# Tuning a nanobody against a putative transcriptional regulator

The target was a putative transcriptional regulator from Betaproteobacteria, possibly a single domain of the full protein. The site was a mostly helical surface with adjoining loops, mixing small nonpolar side chains with polar and charged ones.

Target sequence: MQALDIQYALKKAGISQAAIARQVSVSQVTVSYVVAGKTTSRPIAEAIATATGLTLDVLWPGKYPTHTPEASS

Starting nanobody: QVQLQESGGGLVQAGGSLRLSCAASGSIDPDYNMGWYRQAPGKEREFVAAILRNGTIIYRDSVKGRFTISRDNAKNTVYLQMNSLKPEDTAVYYCAALESPDDGMIAYWGQGTQVTVSS

Structure prediction before any mutation:
């Protein structure tokens, strides 16, 4: 989804980015960056996914993989 | 398979309190994110509160300070304590369980419990 679509989903859910920031204990700027896909944060992303009822892959395709190549070994 | 059963709904006067319970049956992974949602007639479903597996709690803005979500992992049960109820809180309340985002999220929904707040 694009940032505007995610913002709309949060509005429909009745929770603001400011509220997510307060309740997750992070800055509003950090929440806005996660919404825009400019940074990743599983705690923030899970809060948004739970609030909207959407999956991480729907919200941010490929940004939160369920598996990753193993670490450099 | 997860099955969710809500209870504790009913009719209450404005200013009153209700406590909703959501019991998960079967073998439920305690690592699920759990949430409450509601839908009033003629409106879209809206988020109410969630308690994430990491302990983070989120509320919709209009219920923060009035509602309290909690979880008893030993009983696989989530509670929503609703205080200072208002007529606008009238809705069918649904419990939901969302799997770990590492496996992709799968939402499981209860059948809903009616909450009616009279003025």
């Amino acid at each position: 989804m694009q940032a505007l679509d995610i913002q709309y989903a949060l509005k429909k859910a009745g929770i603001s980015q400011a509220a997510i920031a307060r309740q997750v204990s992070v800055s509003q700027v950090t929440v806005s960056y996660v919404v825009a896909g400019k940074t990743t944060s599983r705690p923030i992303a899970e809060a948004i996914a739970t609030a909207t009822g959407l999956t991480l892959d729907v919200l941010w395709p490929g940004k939160y993989p369920t598996h990753t190549p193993e670490a450099s070994s | 398979q997860v099955q969710l059963q809500e209870s504790g709904g009913g009719l209450v006067q404005a200013g009153g309190s209700l406590r909703l319970s959501c019991a998960a049956s079967g073998s439920i992974d305690p690592d699920y994110n759990m949430g409450w949602y509601r839908q009033a007639p003629g409106k879209e479903r809206e988020f109410v509160a969630a308690i994430l597996r990491n302990g983070t709690i989120i509320y919709r803005d209009s219920v923060k300070g009035r509602f309290t979500i909690s979880r008893d992992n030993a009983k696989n049960t989530v509670y929503l304590q609703m205080n200072s109820l208002k007529p606008e809180d009238t809705a069918v309340y649904y419990c939901a369980a969302l799997e770990s985002p590492d496996d992709g999220m799968i939402a499981y929904w209860g059948q809903g419990t009616q909450v009616t707040v009279s003025s």

All complexes here were modelled, and all outcomes predicted rather than measured. Residues are numbered sequentially along each chain, not by an antibody scheme, and changes always refer to the binder.

At the start, the binder's CDR2 loop laid L52 and I58 against target A47, while its R53 formed a salt bridge with target E46. Framework residues, including Y37 and F47, widened the interface, and CDR3 reached target R42, T55 and L56.

## 1. N33F+I58L

N33F+I58L was predicted to weaken binding relative to the start. Binder N33, in CDR1, had only grazed target E46 and T50, and binder I58 had rested on target A47. The mutant could not be placed reliably, so neither the added ring nor the shifted branch could be blamed. The starting design was kept.

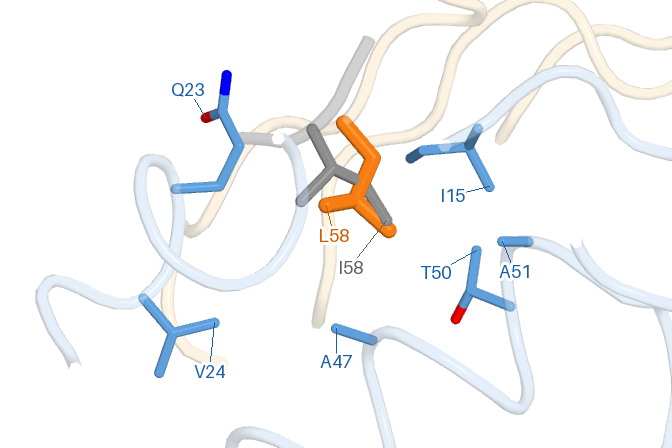
I58L near target Q23, V24 and A47, with the old side chain gray, the new one orange and target residues blue. These views use one predicted model apiece and draw its polar contacts as dashes; the discussion ignores those that don't recur across predictions.

## 2. S100T+P101R

With S100T+P101R, computed binding went up, making this the best design so far. In CDR3, S100 had lacked a steady partner, whereas threonine, larger by a methyl group, packed against target E46. Arginine gave up the proline's packing on target E46 and L56 and merely brushed T66. Binder D102 lost its salt bridge to target R42, and binder D61 its hydrogen bond to target S16. Given these losses, the contacts did not fully explain the gain.

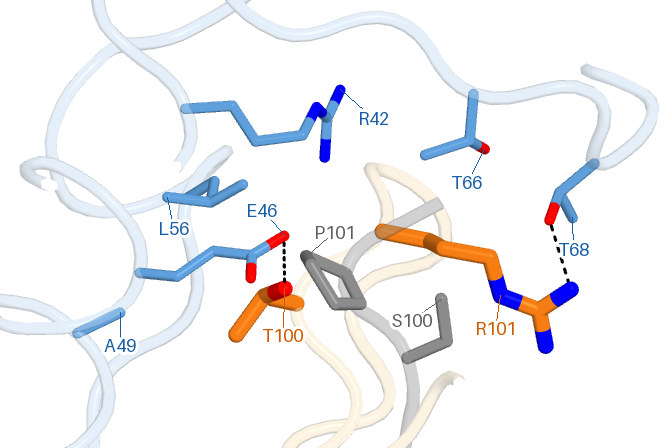
S100T+P101R with target R42, E46, L56 and T66.

## 3. D102G+G104Y

D102G+G104Y was favored by the calculation and carried forward. Both CDR3 positions had been at the fringe of the interface. Now the tyrosine lay against target E46, A49, T50 and L56 and hydrogen-bonded to T50, while the backbones of binder G102 and T100 bonded to target R42. The ring plausibly covered available surface while glycine let the loop bend closer, though their effects were not separated.

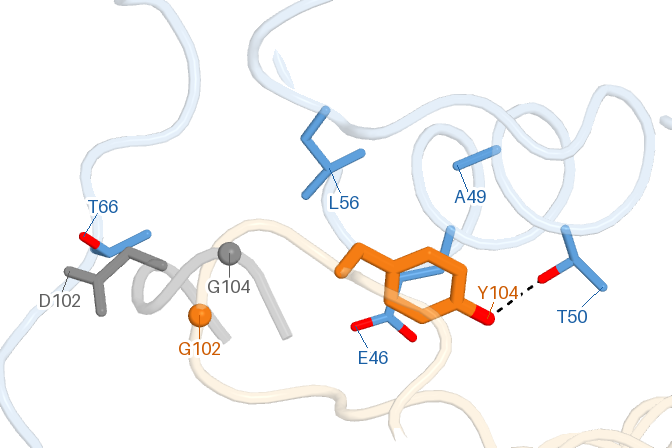
D102G+G104Y near target E46, A49, T50 and L56, with the old binder laid onto the new pose.

## 4. R101S+D103K

R101S+D103K was predicted to be tolerated, without a clear gain, and was not adopted. Binder D103 had hydrogen-bonded along target T55, L56 and D57, but sat near the negative charge of D57; lysine only skimmed target T66. Binder S101 made a backbone hydrogen bond with target H67, where arginine had made little contact. The new bond and the relief of repulsion may have offset the losses.

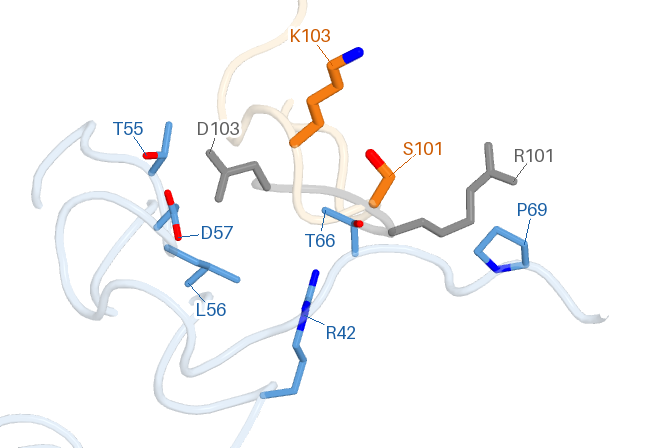
R101S+D103K with target T55, L56, D57 and T66.

## 5. I57Y+I58S

I57Y+I58S sent computed binding sharply down and was discarded. In CDR2, I57 had scarcely reached target Q23, while I58 covered target A47. No dependable pose emerged. Replacing nonpolar packing with a small polar serine was a plausible cause, but the bulky tyrosine could also have contributed.

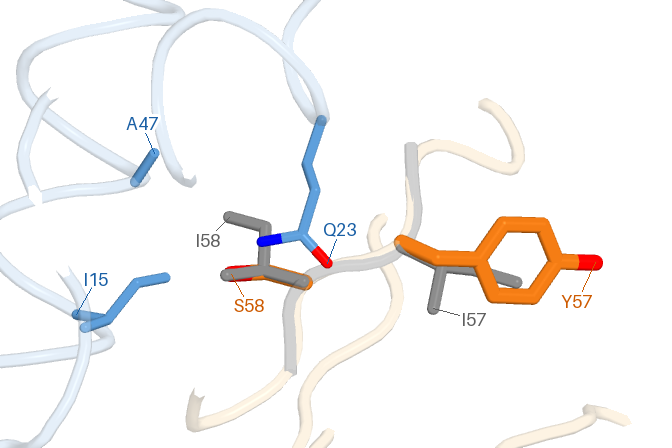
I57Y+I58S laid onto the earlier design's pose, beside target I15, Q23 and A47.

## 6. G102L+Y104W

G102L+Y104W was expected to hurt, so mutant 3 remained the best design so far. Leucine lost the glycine's backbone hydrogen bond to target R42, and tryptophan found no steady contact in place of the tyrosine's packing and bond at target T50. The larger side chains may not have suited the loop's earlier shape.

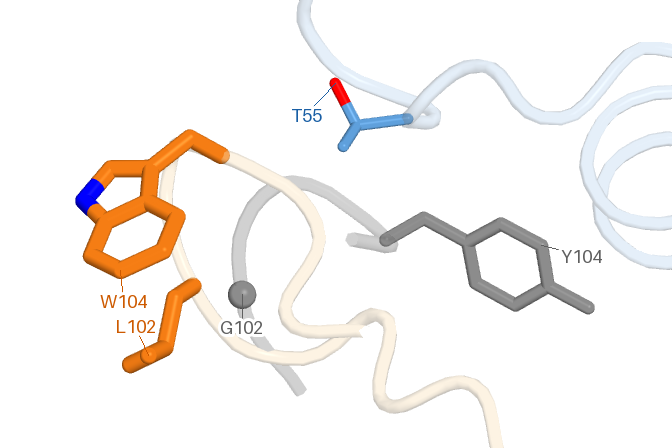
G102L+Y104W near target T55, with the old binder superimposed on the new pose.

## 7. M34V+M105S+A107I

M34V+M105S+A107I was predicted to strengthen binding and became the best design so far. Binder A107 had made no stable contact, but isoleucine reached the target loop at G53, L54 and T55. Serine settled against target T55, which methionine had only brushed, while the CDR1 valine barely met target T50.

The framework contacts also changed: binder Y37 gained target G53 and binder F47 gained target A13, while binder D61 left target G14. Better coverage of the target loop was a likely benefit, though no single change could be credited.

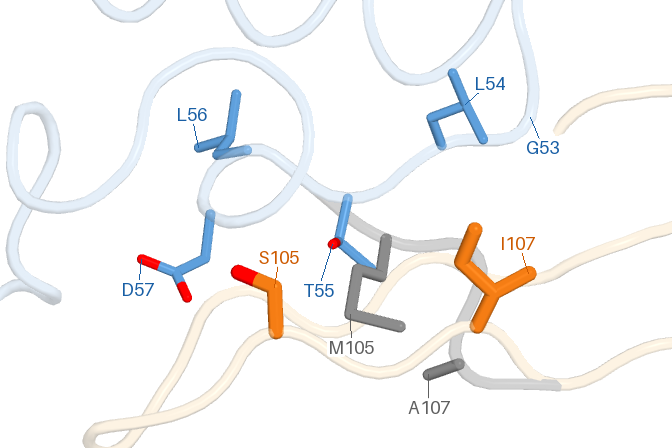
M105S+A107I beside target G53, L54 and T55, with the old binder laid onto the new pose.

## 8. G35Y+I57T

G35Y+I57T was strongly disfavored by the calculation and was dropped. Binder G35, in CDR1, had lain just within reach of target T50, and binder I57 had grazed target Q23. The mutant had no trustworthy pose. A tyrosine in the space of a glycine may have crowded the interface, although the threonine's role was unresolved.

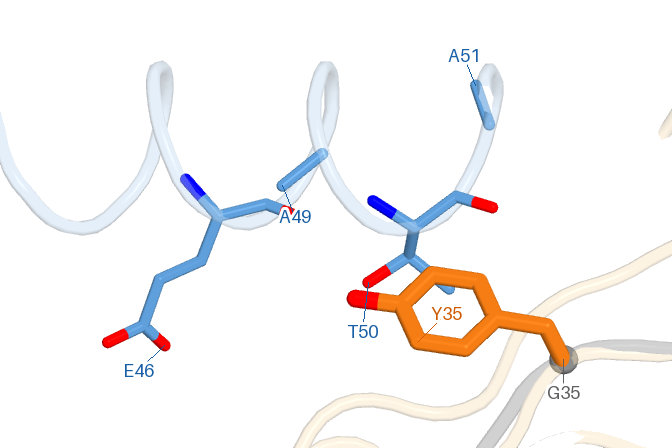
G35Y placed on the earlier design's pose, with target E46, A49, T50 and A51.

## 9. D103Y

D103Y was predicted to be advantageous and was carried forward. By this stage the CDR3 aspartate had only glancing contact with target T66. Tyrosine made a backbone hydrogen bond to that residue and packed against target P69. As the sole change, it earned the credit, probably because aromatic rings sit well against proline.

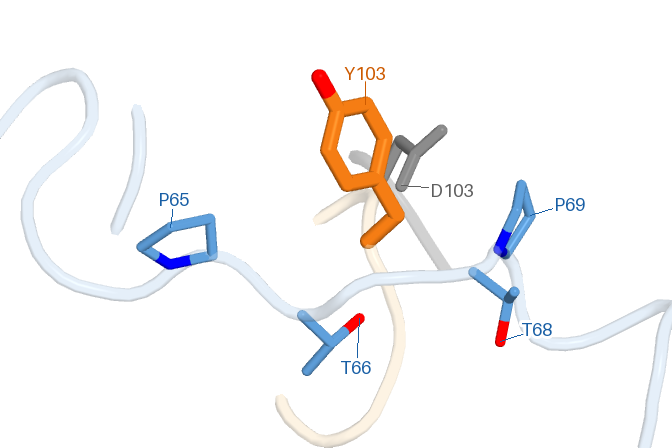
D103Y with target P65, T66, T68 and P69.

## 10. Y59E+E99R

Computed binding went down with Y59E+E99R, which was set aside. Binder position 59 kept its backbone hydrogen bond to target Q23, and position 99 had no steady partner before or after. Elsewhere, binder A50 lost its packing on target T50, as did binder I58 on target V24, suggesting an indirect loosening of CDR2.

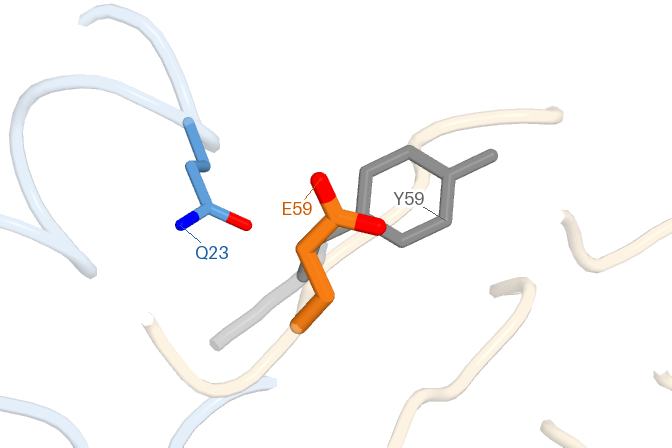
Y59E beside target Q23.

## 11. N33Q+I57T+I58L

N33Q+I57T+I58L was predicted to be damaging and was not kept. Binder N33 had by now formed a hydrogen bond with target E46, which the longer glutamine lost. Leucine retained target Q23 and A47 but missed V24, and threonine remained as peripheral as the isoleucine it replaced. The pose shifted, exchanging some framework contacts for others. Even conservative changes in length and branching seemed to disturb the fit.

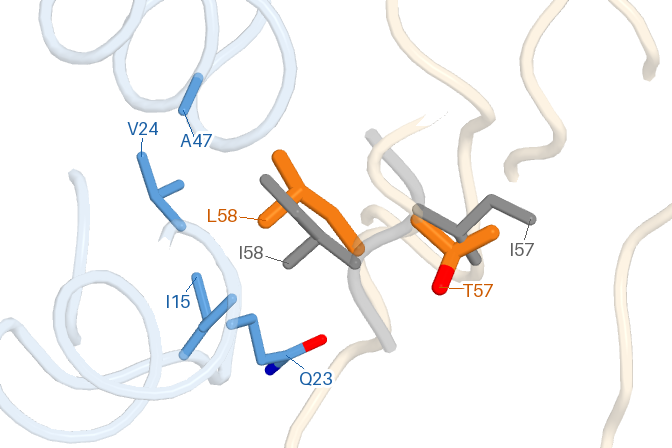
I57T+I58L with target I15, Q23, V24 and A47.

## 12. N33S+I57T+L98H

The calculation disfavored N33S+I57T+L98H, leaving mutant 9 in place. Serine lost the bond to target E46, perhaps being too short, and threonine again hardly touched target Q23. In CDR3, histidine kept the leucine's contact with target T50 but traded packing on A49 for a hydrogen bond to the L54 backbone. That bond apparently did not repay the losses, which included packing on target V24 and T55.

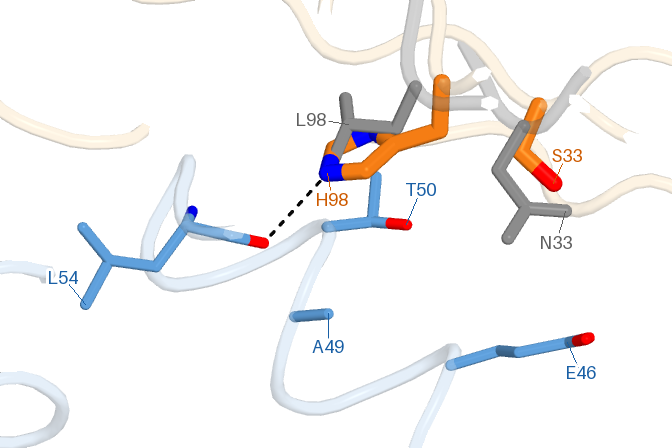
N33S+L98H with target E46, A49, T50 and L54.

## 13. I58K+Y103N

I58K+Y103N was expected to hurt severely and was discarded. Binder I58 had covered target Q23, V24 and A47, and binder Y103 had leaned on target P69. The mutant could not be positioned with confidence. Putting a charge on a largely nonpolar patch and removing the ring could each have been costly.

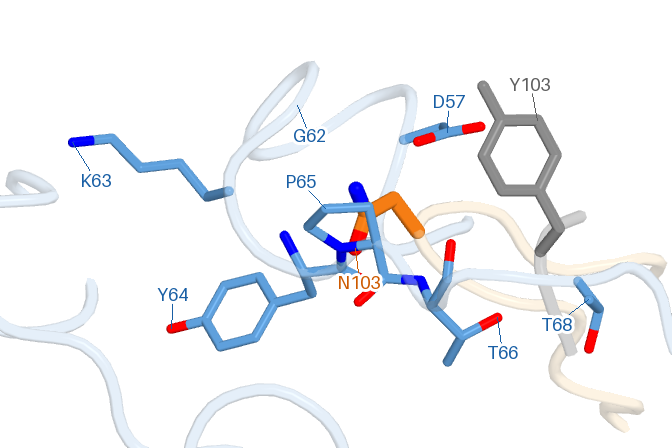
Y103N laid onto the earlier design's pose, near target P65, T66 and T68.

## 14. N33D+T56M

N33D+T56M was predicted to weaken binding and was not adopted. Aspartate packed against target E46 and T50, but replaced the asparagine's hydrogen bond with a negative charge beside E46. Methionine touched target V24 as threonine had. Repulsion was a reasonable explanation, though binder A50, I58 and L98 also lost some packing.

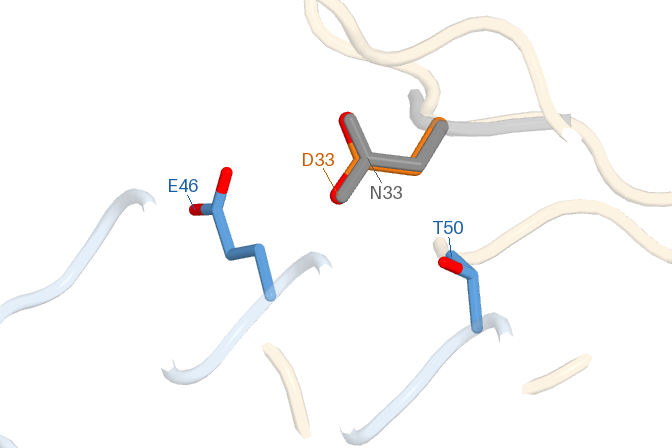
N33D beside target E46 and T50.

## 15. Y59H

Y59H lowered computed binding, so the tyrosine stayed. The backbone hydrogen bond to target Q23 survived, but binder I58 lost target V24, binder F47 lost its backbone bond to target A13, and binder D61 exchanged a salt bridge with target R22 for a backbone bond with G14. Together with mutant 10, this suggested that tyrosine helped position its neighbors.

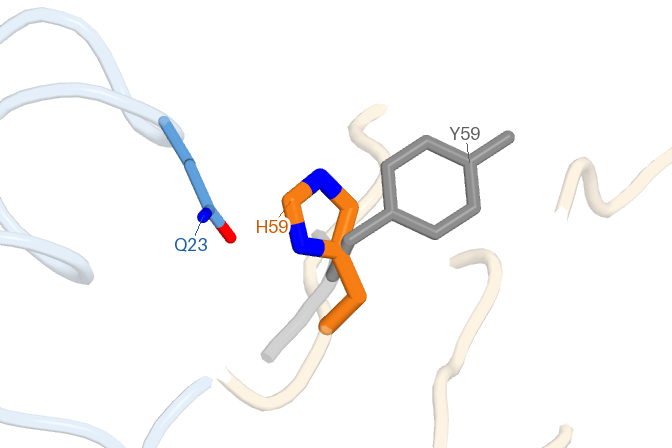
Y59H beside target Q23.

## 16. I58Y+Y59D

With I58Y+Y59D, computed binding fell steeply, and neither change was kept. The new tyrosine touched target Q23 and A47 but not V24. Aspartate lost the backbone bond to target Q23 and only grazed I15, while binder A50 came away from target T50. CDR2 appeared to sit less snugly.

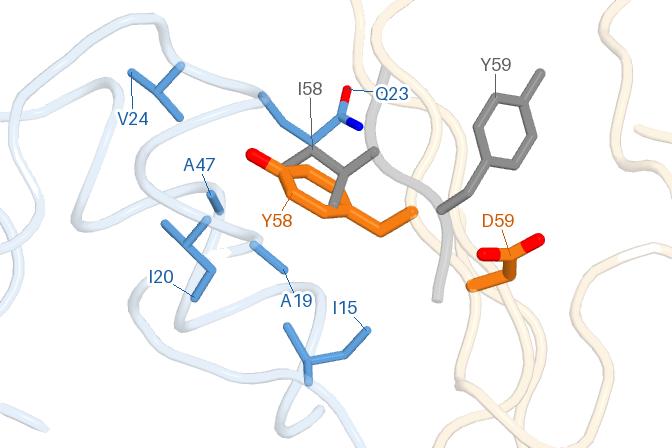
I58Y+Y59D with target I15, Q23, V24 and A47.

## The final design and what this target wants

Mutant 9 was the best overall, combining M34V+S100T+P101R+D102G+D103Y+G104Y+M105S+A107I. Its predicted binding was far better than that of the starting design, with moderate confidence in the modelled interface.

Final sequence: QVQLQESGGGLVQAGGSLRLSCAASGSIDPDYNVGWYRQAPGKEREFVAAILRNGTIIYRDSVKGRFTISRDNAKNTVYLQMNSLKPEDTAVYYCAALETRGYYSIIYWGQGTQVTVSS

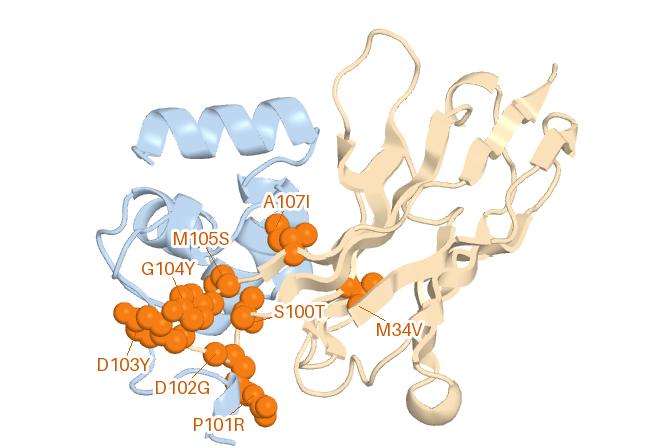
The whole final complex, with the target pale blue, the binder pale orange and side chains that differ from the start as orange spheres.

The predictions favored preserving CDR2, especially nonpolar I58 against target Q23, V24 and A47, with Y59 beside it. They also favored a neutral hydrogen-bond donor, N33, facing target E46, and nonpolar L98 over target A49 and T50. Binder Y37, F47, L52, R53, R60 and D61 carried further contacts but were never varied.

The predicted gains centered on the binder's CDR3: threonine at 100 against target E46, flexible glycine at 102, tyrosine at 103 on target P69, and small S105 with branched I107 along the loop around target T55. Binder Y104 was retained too, but ended on target P69, away from its earlier site at T50, so its role was less certain.

Mutants were disfavored when they put bulk at binder positions 35 or 102, tryptophan at 104 or an acid at 33, or replaced I58 or Y59. Only D103Y and Y59H were tested alone, so the other preferences were inferred from combinations. Overall, the predictions favored keeping the close fit on the target's helices while extending CDR3 packing onto the neighboring loops.